# Reading side-chain substitutions in an antibody against β-L-arabinobiosidase

The surface in question was a patch of β-strands and adjoining loops, with a mixture of charged, polar and hydrophobic side chains, on β-L-arabinobiosidase (HypBA2) from Bifidobacterium longum subsp. longum. The binder was an antibody Fv. All structures and binding effects described here were computed, and none was measured.

Target sequence: TNVDSASKSTTNVAKDADVTGTTYAEKDTNYPAKNAVDGKTVMESFWGTKGSENKTDTLNIKFKDGKQKIDDIRLYFYQSSSSQTISGYAEPANYKLEYQKDDGTWAPIADQVRTPNYAGANYNRIQFTPVETTTIRVTFTPQAGMAVGVKEIEAYNT

Starting antibody: VH: QVQLVQSGAEVKKPGASVKVSCKAFGYTFTDYYLHWVRQAPGQGLEWVGWINPNRGDTIYAQKFQGRVTMTRDTSISTAYMELSRLRSDDTAVYYCARDYSGWELYYFDYWGQGTMVTVSS VL: DIQMTQSPSSVSASVGDRVTIACRASQSISSYLNWYQQRPGKAPQLLIYYASRLQSGVPSRFSGSGSGTDFTLTINSLQPEDFATYYCQQYYDYPWTFGGGTKLEIK

A model of the two together, with the target as the first chain:
């Protein structure tokens, strides 16, 4: 609703996050992981996994301001088209969201409501039971023969 | 009310193909992945694969790769599973099942009534 | 492929009994495990998702526990409608796989 759009008055705590630990960014110098947290959802600013030999790749997001309470993640994918001419990219077949607990171990983000409930071609909103954490990570399973491009990941407390 | 209604029982000879339909009611068809699961008589459940009804993309279990094709017609909210080169061990009840949303939470919250496919010579 | 091993394959029990069904994965699957109930001649129905969470409408006498490789479905105070076959199912990796089933019989 417009009330949900008005929640943009809340701060995107993933902006300018530390992406160290991302599994592939160092092999694709044109589309580094920092592009996923630079606050831009435009076509050419994305983290790309093209050329990865990994079965899955994980984007690691450590919030710059430390521990945050979040309940709302937004994911924006790059997909190749006639107007988005960097080839070989489509939204993932699947993605997995986890948060880091105080003891350093990882837990799945619980009670997710995804809109859409599959990986949408561009925009995805994931609402969930609030967690307090310094770090989230997202693991992507690509579609056969394709790479994953993440234009942006945002995190909010709404 | 969410409901998945499948086509009727089929009897086929080895080497033939079968196409089972699954019509969705009571929800937005393109918002949920749809899976196919089979059960041979007296046996357990075996996952065949899924289709994303919105985009039409699919994943199949390796054992069925090359013999199964999953499609859909979004205008009538109907998914299809076609299995070719049938053999006697394909005799089973074939279920369609809706995948509830969410990462980490993938489960079949609604199932069709099942379609018996019998392959006999 | 991840193999799911259920035990026992069948169990006889009386109304009011407590029954425990085990499910073991051939490798760690975190908590990516569901339990389904199937009555004779019917499609399966979801009981428990994410190892331990009850589906809406499922009686509180059902509970699930475990993570990693070892999982348990427990039914407290069995009722006549609970006599069915129970399947665990992993969704950690493709292909998704089910356990062989545990048939719960009266007596």
């Amino acid at each position: 609703t417009n009330v949900d759009s008005a929640s943009k008055s809340t701060t995107n705590v993933a902006k300018d996050a530390d992406v160290t630990g991302t599994t592939y960014a160092e092999k694709d110098t044109n589309y580094p992981a920092k592009n996923a947290v630079d606050g831009k959802t435009v076509m050419e600013s994305f983290w790309g996994t093209k050329g990865s030999e990994n079965k899955t790749d994980t984007l690691n997001i450590k919030f710059k301001d430390g521990k945050q309470k979040i309940d709302d993640i937004r994911l924006y994918f790059y997909q190749s088209s006639s107007s988005q001419t960097i080839s070989g990219y489509a939204e993932p077949a699947n993605y997995k969201l986890e948060y880091q607990k105080d003891d350093g171990t990882w837990a799945p983000i619980a009670d997710q409501v995804r809109t859409p409930n599959y990986a949408g071609a561009n925009y995805n909103r994931i609402q969930f039971t609030p967690v307090e954490t310094t770090t989230i990570r997202v693991t992507f399973t690509p579609q056969a023969g394709m790479a994953v491009g993440v234009k942006e990941i945002e995190a909010y407390n709404t | 009310q969410v409901q998945l209604v499948q086509s009727g029982a089929e009897v086929k000879k080895p080497g033939a193909s079968v196409k089972v339909s699954c019509k969705a009611f009571g929800y937005t068809f393109t918002d949920y992945y749809l899976h196919w699961v089979r059960q041979a008589p007296g046996q357990g459940l075996e996952w065949v694969g899924w289709i994303n009804p919105n985009r039409g993309d699919t994943i199949y279990a390796q054992k069925f790769q090359g013999r199964v094709t999953m499609t859909r017609d979004t205008s009538i909210s109907t998914a299809y599973m076609e299995l070719s080169r049938l053999r006697s061990d394909d005799t089973a009840v074939y279920y369609c099942a809706r995948d509830y949303s969410g990462w980490e939470l993938y489960y079949f919250d609604y199932w069709g009534q099942g379609t018996m496919v019998t392959v006999s010579s | 492929d991840i193999q799911m091993t259920q035990s026992p394959s069948s169990v006889s029990a009386s109304v009011g009994d407590r029954v425990t069904i085990a499910c073991r994965a051939s490798q760690s699957i975190s908590s990516y495990l569901n339990w389904y109930q199937q009555r004779p001649g019917k499609a399966p129905q979801l009981l428990i998702y994410y190892a331990s969470r009850l589906q809406s409408g499922v009686p509180s006498r059902f509970s699930g526990s475990g993570s990693g490789t070892d999982f348990t479905l427990t039914i407290n105070s069995l009722q006549p409608e609970d006599f069915a076959t129970y399947y665990c199912q992993q969704y950690y990796d493709y292909p998704w796989t089910f356990g062989g089933g545990t048939k719960l019989e009266i007596k």

A script chose the substitutions, and each candidate was built from and compared with the incumbent, the best design so far. Residues are numbered sequentially along each chain, without an antibody numbering scheme.

## 1. Heavy-chain W103E

Heavy-chain W103E scored as poorly as the starting antibody, which remained the incumbent. The substitution exchanged a large aromatic ring in CDR-H3 for a negative charge, but neither version could be placed reliably on the target.

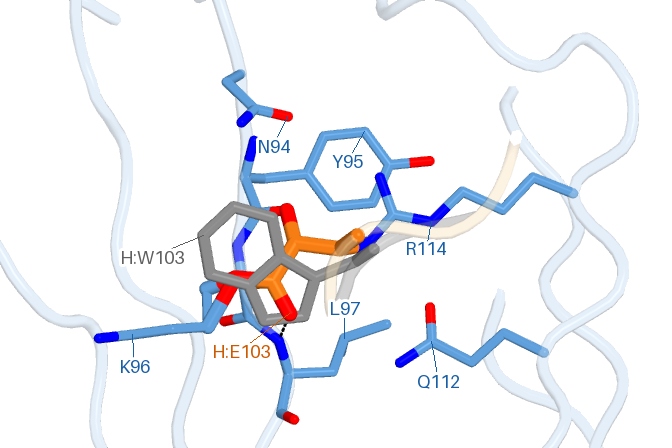
Heavy-chain W103E, with the old side chain gray, the new one orange, and target residues including Lys96, Gln112 and Arg114 blue. These views use one predicted model apiece and draw its polar contacts as dashes; the text goes by what most predictions agree on, which may be fewer bonds.

## 2. Heavy-chain D31N + W103T

Heavy-chain D31N + W103T also left the prediction unimproved and was dropped. Removing a charge from CDR-H1 and bulk from CDR-H3 still gave no dependable binding geometry.

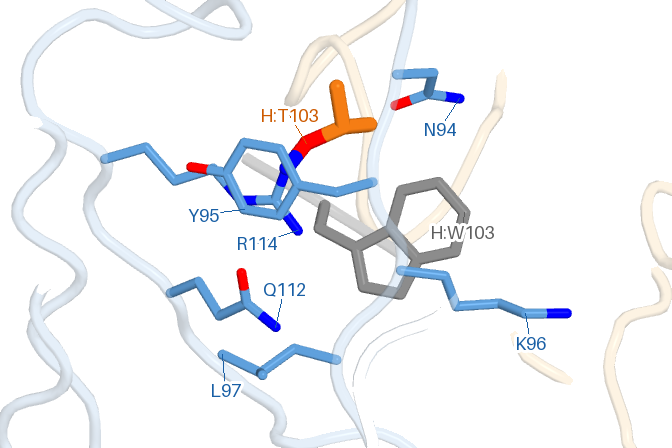
Heavy-chain W103T with target residues including Asn94, Lys96 and Arg114.

## 3. Heavy-chain L105P + light-chain Y50A

Heavy-chain L105P + light-chain Y50A was predicted to stabilize the complex greatly and became the incumbent. A credible pose emerged, in which heavy-chain Pro105 rested against target Asn94, while light-chain Ala50 in CDR-L2 had no consistent partner.

Proline restricts backbone rotation, so it may have held CDR-H3 in a suitable shape. The substitutions arrived together, however, and neither could take the credit alone.

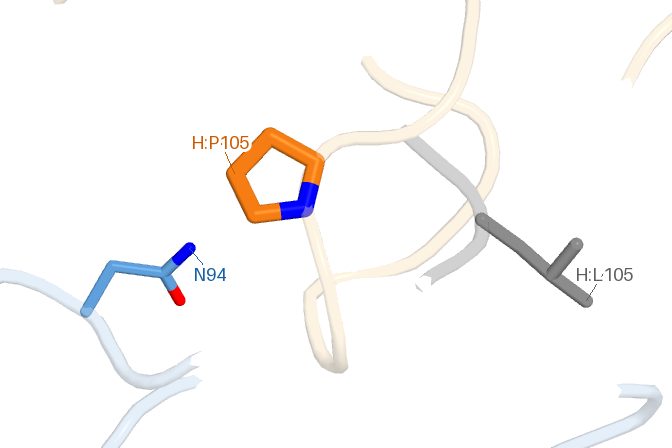
Heavy-chain L105P beside target Asn94, with the old binder superimposed on the new pose.

## 4. Heavy-chain Y33W + light-chain A50Y

Heavy-chain Y33W + light-chain A50Y scored far below the incumbent and was discarded. In CDR-H1, heavy-chain Tyr33 had hydrogen-bonded to the backbone of target Ala93 and packed against target Asn94 and Tyr118. The candidate no longer had a reliable pose.

Tryptophan is bulkier than tyrosine and lacks its hydroxyl, so it may have fitted poorly, although the restored light-chain tyrosine could also have contributed.

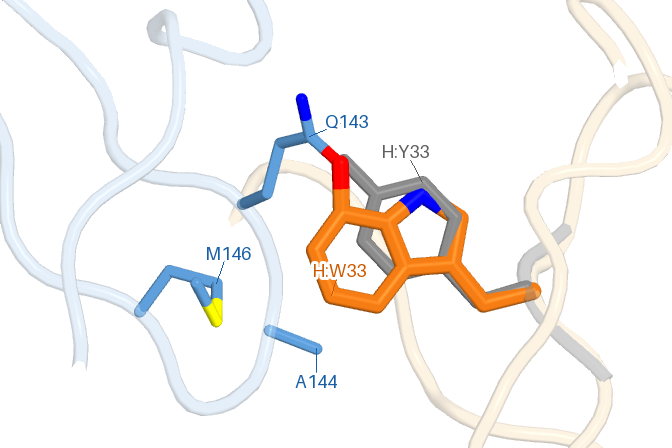
Heavy-chain Y33W with target Gln143, Ala144 and Met146, the old binder overlaid on the new pose.

## 5. Heavy-chain Y106T + light-chain R53H

Predicted affinity was essentially unchanged by heavy-chain Y106T + light-chain R53H, so the incumbent stayed. Heavy-chain Tyr106 had only grazed target Ile109 and Gln112, and threonine made no lasting contact. Light-chain Arg53 had formed a salt bridge with target Asp111, whereas histidine merely brushed that residue and its neighbor Ala110.

Heavy-chain Tyr33 and Gly102 gained hydrogen bonds to the target backbone, perhaps offsetting the lost bridge and some lost CDR-H2 packing.

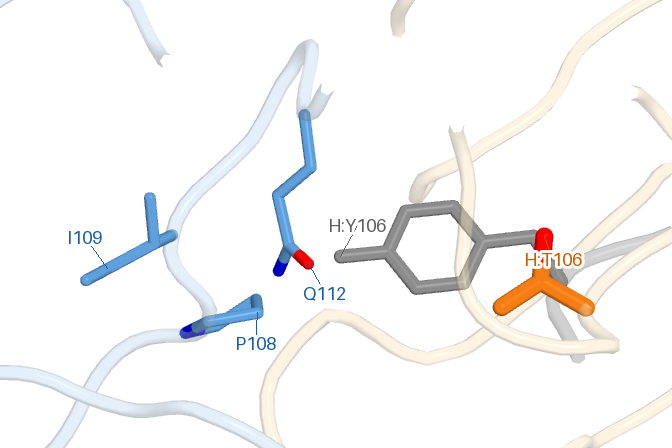
Heavy-chain Y106T with target Pro108, Ile109 and Gln112.

## 6. Heavy-chain Y100R + light-chain S31D

Heavy-chain Y100R + light-chain S31D scored about level with the incumbent and was not kept. Neither tyrosine nor arginine at heavy-chain position 100 engaged the target steadily. In CDR-L1, aspartate lay against target Pro108 as serine had. Neither new charge found an ionic partner on the target, which may explain the flat result.

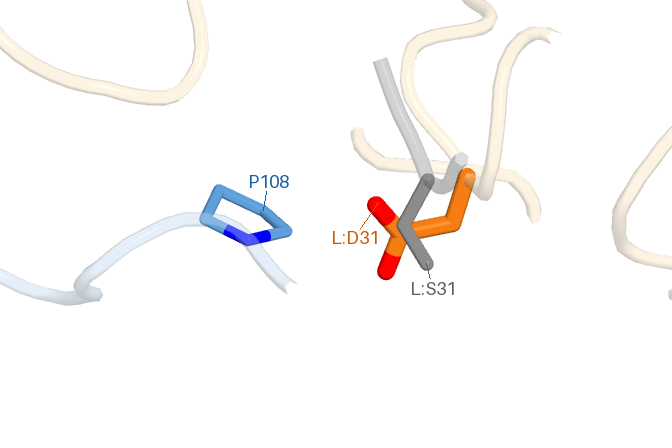
Light-chain S31D beside target Pro108.

## 7. Heavy-chain Y100R + light-chain S31D + A50Y + W96Y

Predicted affinity was higher with heavy-chain Y100R + light-chain S31D + A50Y + W96Y, and all four were carried forward. Light-chain Tyr50 packed against target Pro108, a contact alanine had lacked. The other substituted residues made no persistent target contact, and heavy-chain Trp103 and Glu104 lost some packing.

Comparison with candidate 6 pointed to the two additional light-chain substitutions. Aromatic faces pack well against proline rings, making Tyr50 a plausible contributor, though it was not separated from W96Y. Its return also showed that the pose did not require alanine there.

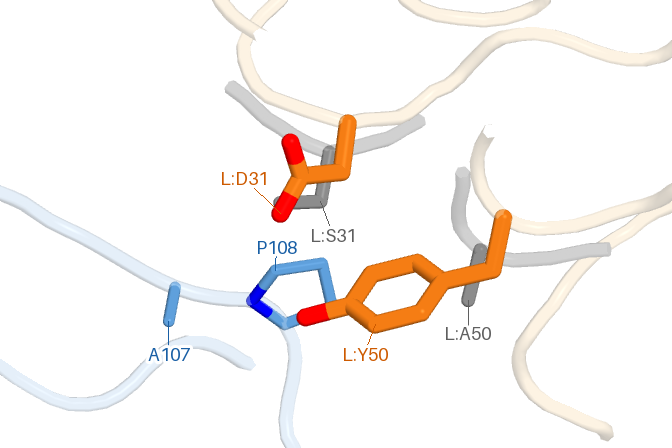
Light-chain A50Y + S31D with target Ala107 and Pro108.

## 8. Heavy-chain R55M + light-chain Y94Q

Heavy-chain R55M + light-chain Y94Q was predicted to destabilize the complex severely and was rejected. In CDR-H2, heavy-chain Arg55 had formed a salt bridge with target Glu91, packed against target Gln143 and hydrogen-bonded to the backbone of target Ala119. In CDR-L3, light-chain Tyr94 had leaned on target Thr141 while its backbone bonded to target Lys55.

The candidate's placement became uncertain. Methionine lacks arginine's charge and side-chain hydrogen-bond donors, and glutamine lacks tyrosine's broad ring, so either loss could have been responsible.

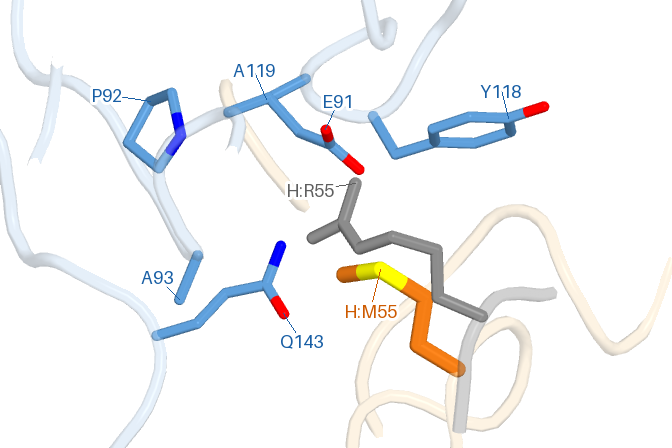
Heavy-chain R55M among target residues including Glu91, Ala119 and Gln143.

## 9. Heavy-chain S101P + light-chain Y96W

Heavy-chain S101P + light-chain Y96W made little difference to predicted binding, leaving the incumbent in place. Heavy-chain Ser101 had packed against target Asn117, which proline only skimmed. Neither aromatic residue at light-chain position 96 held a steady target contact. Gains and losses elsewhere in the heavy chain may have balanced out.

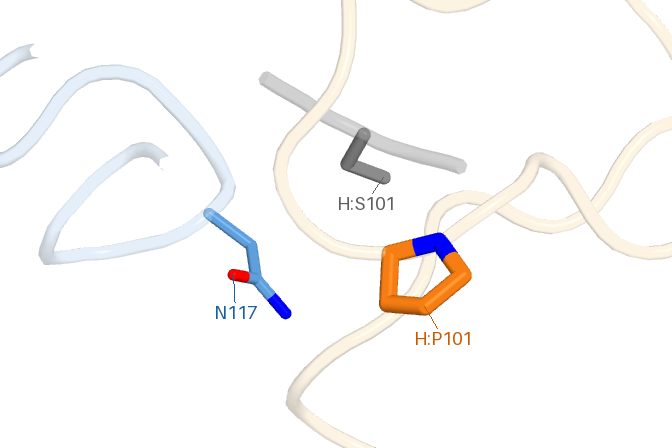
Heavy-chain S101P near target Asn117, with the old binder aligned onto the new pose.

## 10. Heavy-chain N54Y + light-chain Y96W

Heavy-chain N54Y + light-chain Y96W was predicted to boost binding and became the incumbent. Heavy-chain Asn54 had both hydrogen-bonded to and packed against target Tyr118, and tyrosine kept only the packing. Elsewhere, heavy-chain Glu104 gained contact with target Lys96 and a hydrogen bond to the backbone of target Leu97.

Contact between two aromatic residues may have outweighed the lost hydrogen bond. Light-chain Y96W had accompanied no gain in candidate 9, which suggested a role for heavy-chain N54Y without isolating it.

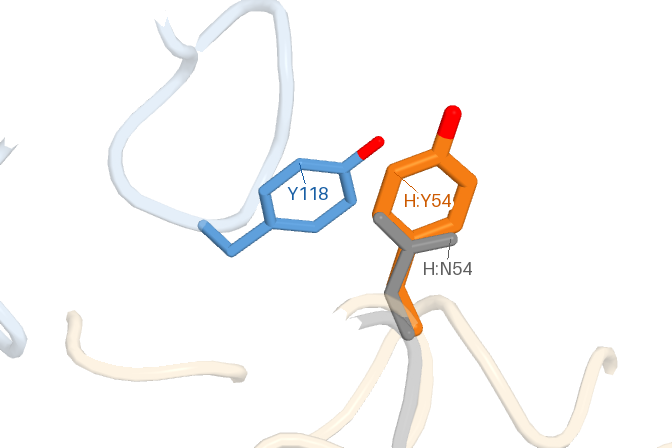
Heavy-chain N54Y beside target Tyr118.

## 11. Heavy-chain S101G + G102S + light-chain Y91D

Heavy-chain S101G + G102S + light-chain Y91D roughly matched the incumbent's predicted affinity and was set aside. Glycine at heavy-chain position 101 retained little contact with target Asn117. Heavy-chain Ser102 kept glycine's backbone hydrogen bond to target Asn94, but traded the one to target Arg114 for bonds to the target backbone at Asn117 and Tyr118. This looked like an even exchange. Light-chain position 91 had no steady target partner before or after.

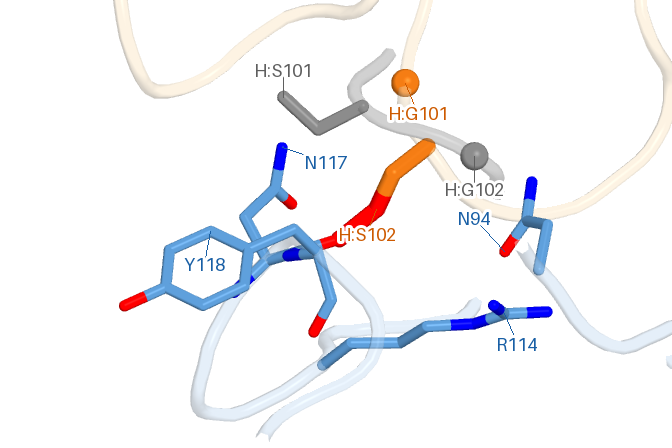
Heavy-chain S101G + G102S with target Asn94, Arg114, Asn117 and Tyr118.

## 12. Heavy-chain Y33V + W103E

Heavy-chain Y33V + W103E was predicted to diminish binding and was not retained. Heavy-chain Trp103 had spread across target Gln112, Val113, Arg114 and Asn117, but glutamate packed only against Gln112. Heavy-chain Val33 still touched target Tyr118 and bonded to it through its own backbone, but lost tyrosine's hydrogen bond to target Ala93.

New contacts elsewhere apparently could not compensate for removing two aromatic side chains, though their individual costs remained unknown.

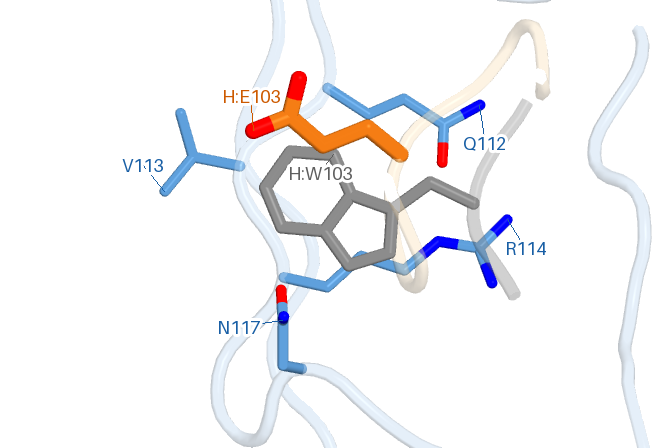
Heavy-chain W103E with target Gln112, Val113, Arg114 and Asn117.

## 13. Heavy-chain W103Y + light-chain Y91D

With heavy-chain W103Y + light-chain Y91D, predicted affinity held about steady, and the incumbent remained. Heavy-chain Tyr103 covered less of the target than tryptophan, but still packed against target Gln112 and Arg114 and added a hydrogen bond to the Gln112 backbone. A smaller ring with a hydroxyl thus seemed an adequate replacement. Light-chain Asp91 made no regular target contact.

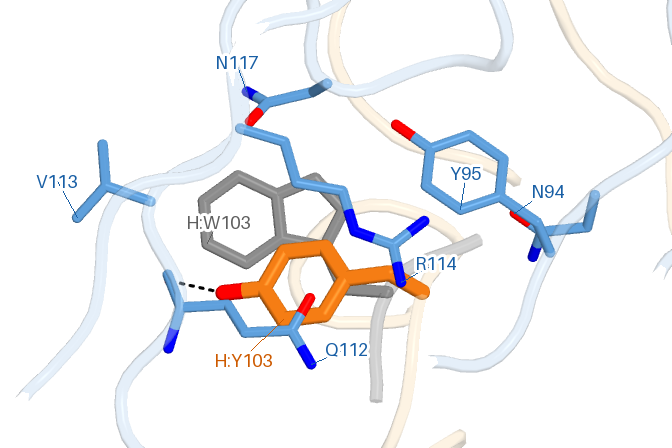
Heavy-chain W103Y with target residues including Gln112, Arg114 and Asn117.

## 14. Light-chain Y91D

Light-chain Y91D alone scored on a par with the incumbent and was not adopted. Some heavy-chain contacts shifted, but neither side chain at this CDR-L3 position engaged the target consistently, which probably explained why so large a chemical change was tolerated.

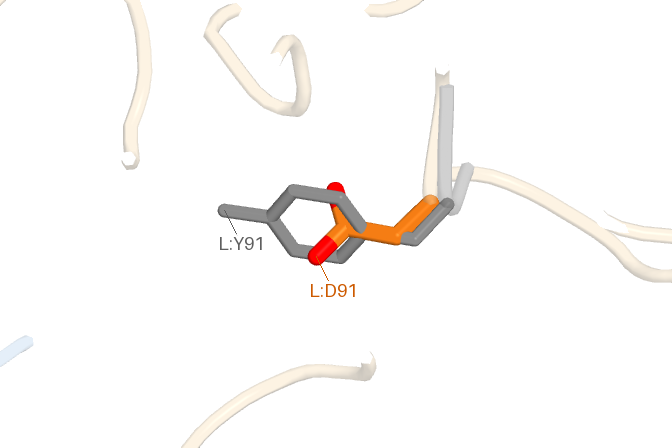
Light-chain Y91D, with no target residue near enough to be drawn.

## The resulting antibody

Candidate 10 was the best overall and scored far above the start, with moderate confidence in its modelled interface. It carried heavy-chain N54Y + Y100R + L105P and light-chain S31D. Light-chain Tyr50 and Trp96 had both been replaced and later restored.

Final antibody: VH: QVQLVQSGAEVKKPGASVKVSCKAFGYTFTDYYLHWVRQAPGQGLEWVGWINPYRGDTIYAQKFQGRVTMTRDTSISTAYMELSRLRSDDTAVYYCARDRSGWEPYYFDYWGQGTMVTVSS VL: DIQMTQSPSSVSASVGDRVTIACRASQSISDYLNWYQQRPGKAPQLLIYYASRLQSGVPSRFSGSGSGTDFTLTINSLQPEDFATYYCQQYYDYPWTFGGGTKLEIK

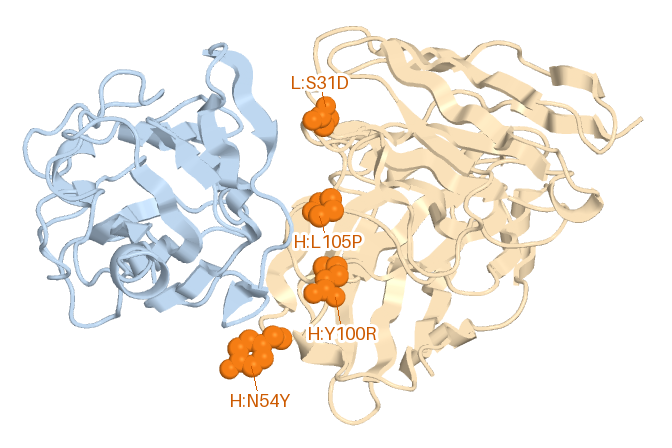
The final complex, with the target pale blue, the antibody pale orange, and side chains that differ from the start as orange spheres.

## What this target wants from a binder

The predictions favored aromatic packing supported by polar contacts. On the heavy chain, that meant Tyr33 and Tyr54 against target Tyr118, tryptophan or tyrosine at position 103 over target Gln112 and Arg114, and a positive Arg55 opposite target Glu91. Heavy-chain Pro105 accompanied the emergence of a credible pose, possibly by shaping the loop.

On the light chain, the favored design placed Tyr32 and Tyr50 against target Pro108, Tyr94 against target Lys55 and Thr141, and a negative Asp93 opposite that lysine. Light-chain position 91 and heavy-chain position 100 made no steady target contact and tolerated a charge.

The predictions argued against tryptophan or valine at heavy-chain position 33, methionine at 55 and glutamate at 103, and against glutamine at light-chain position 94. Each of those setbacks came from a pair of substitutions, so the warning for any single position remained an inference.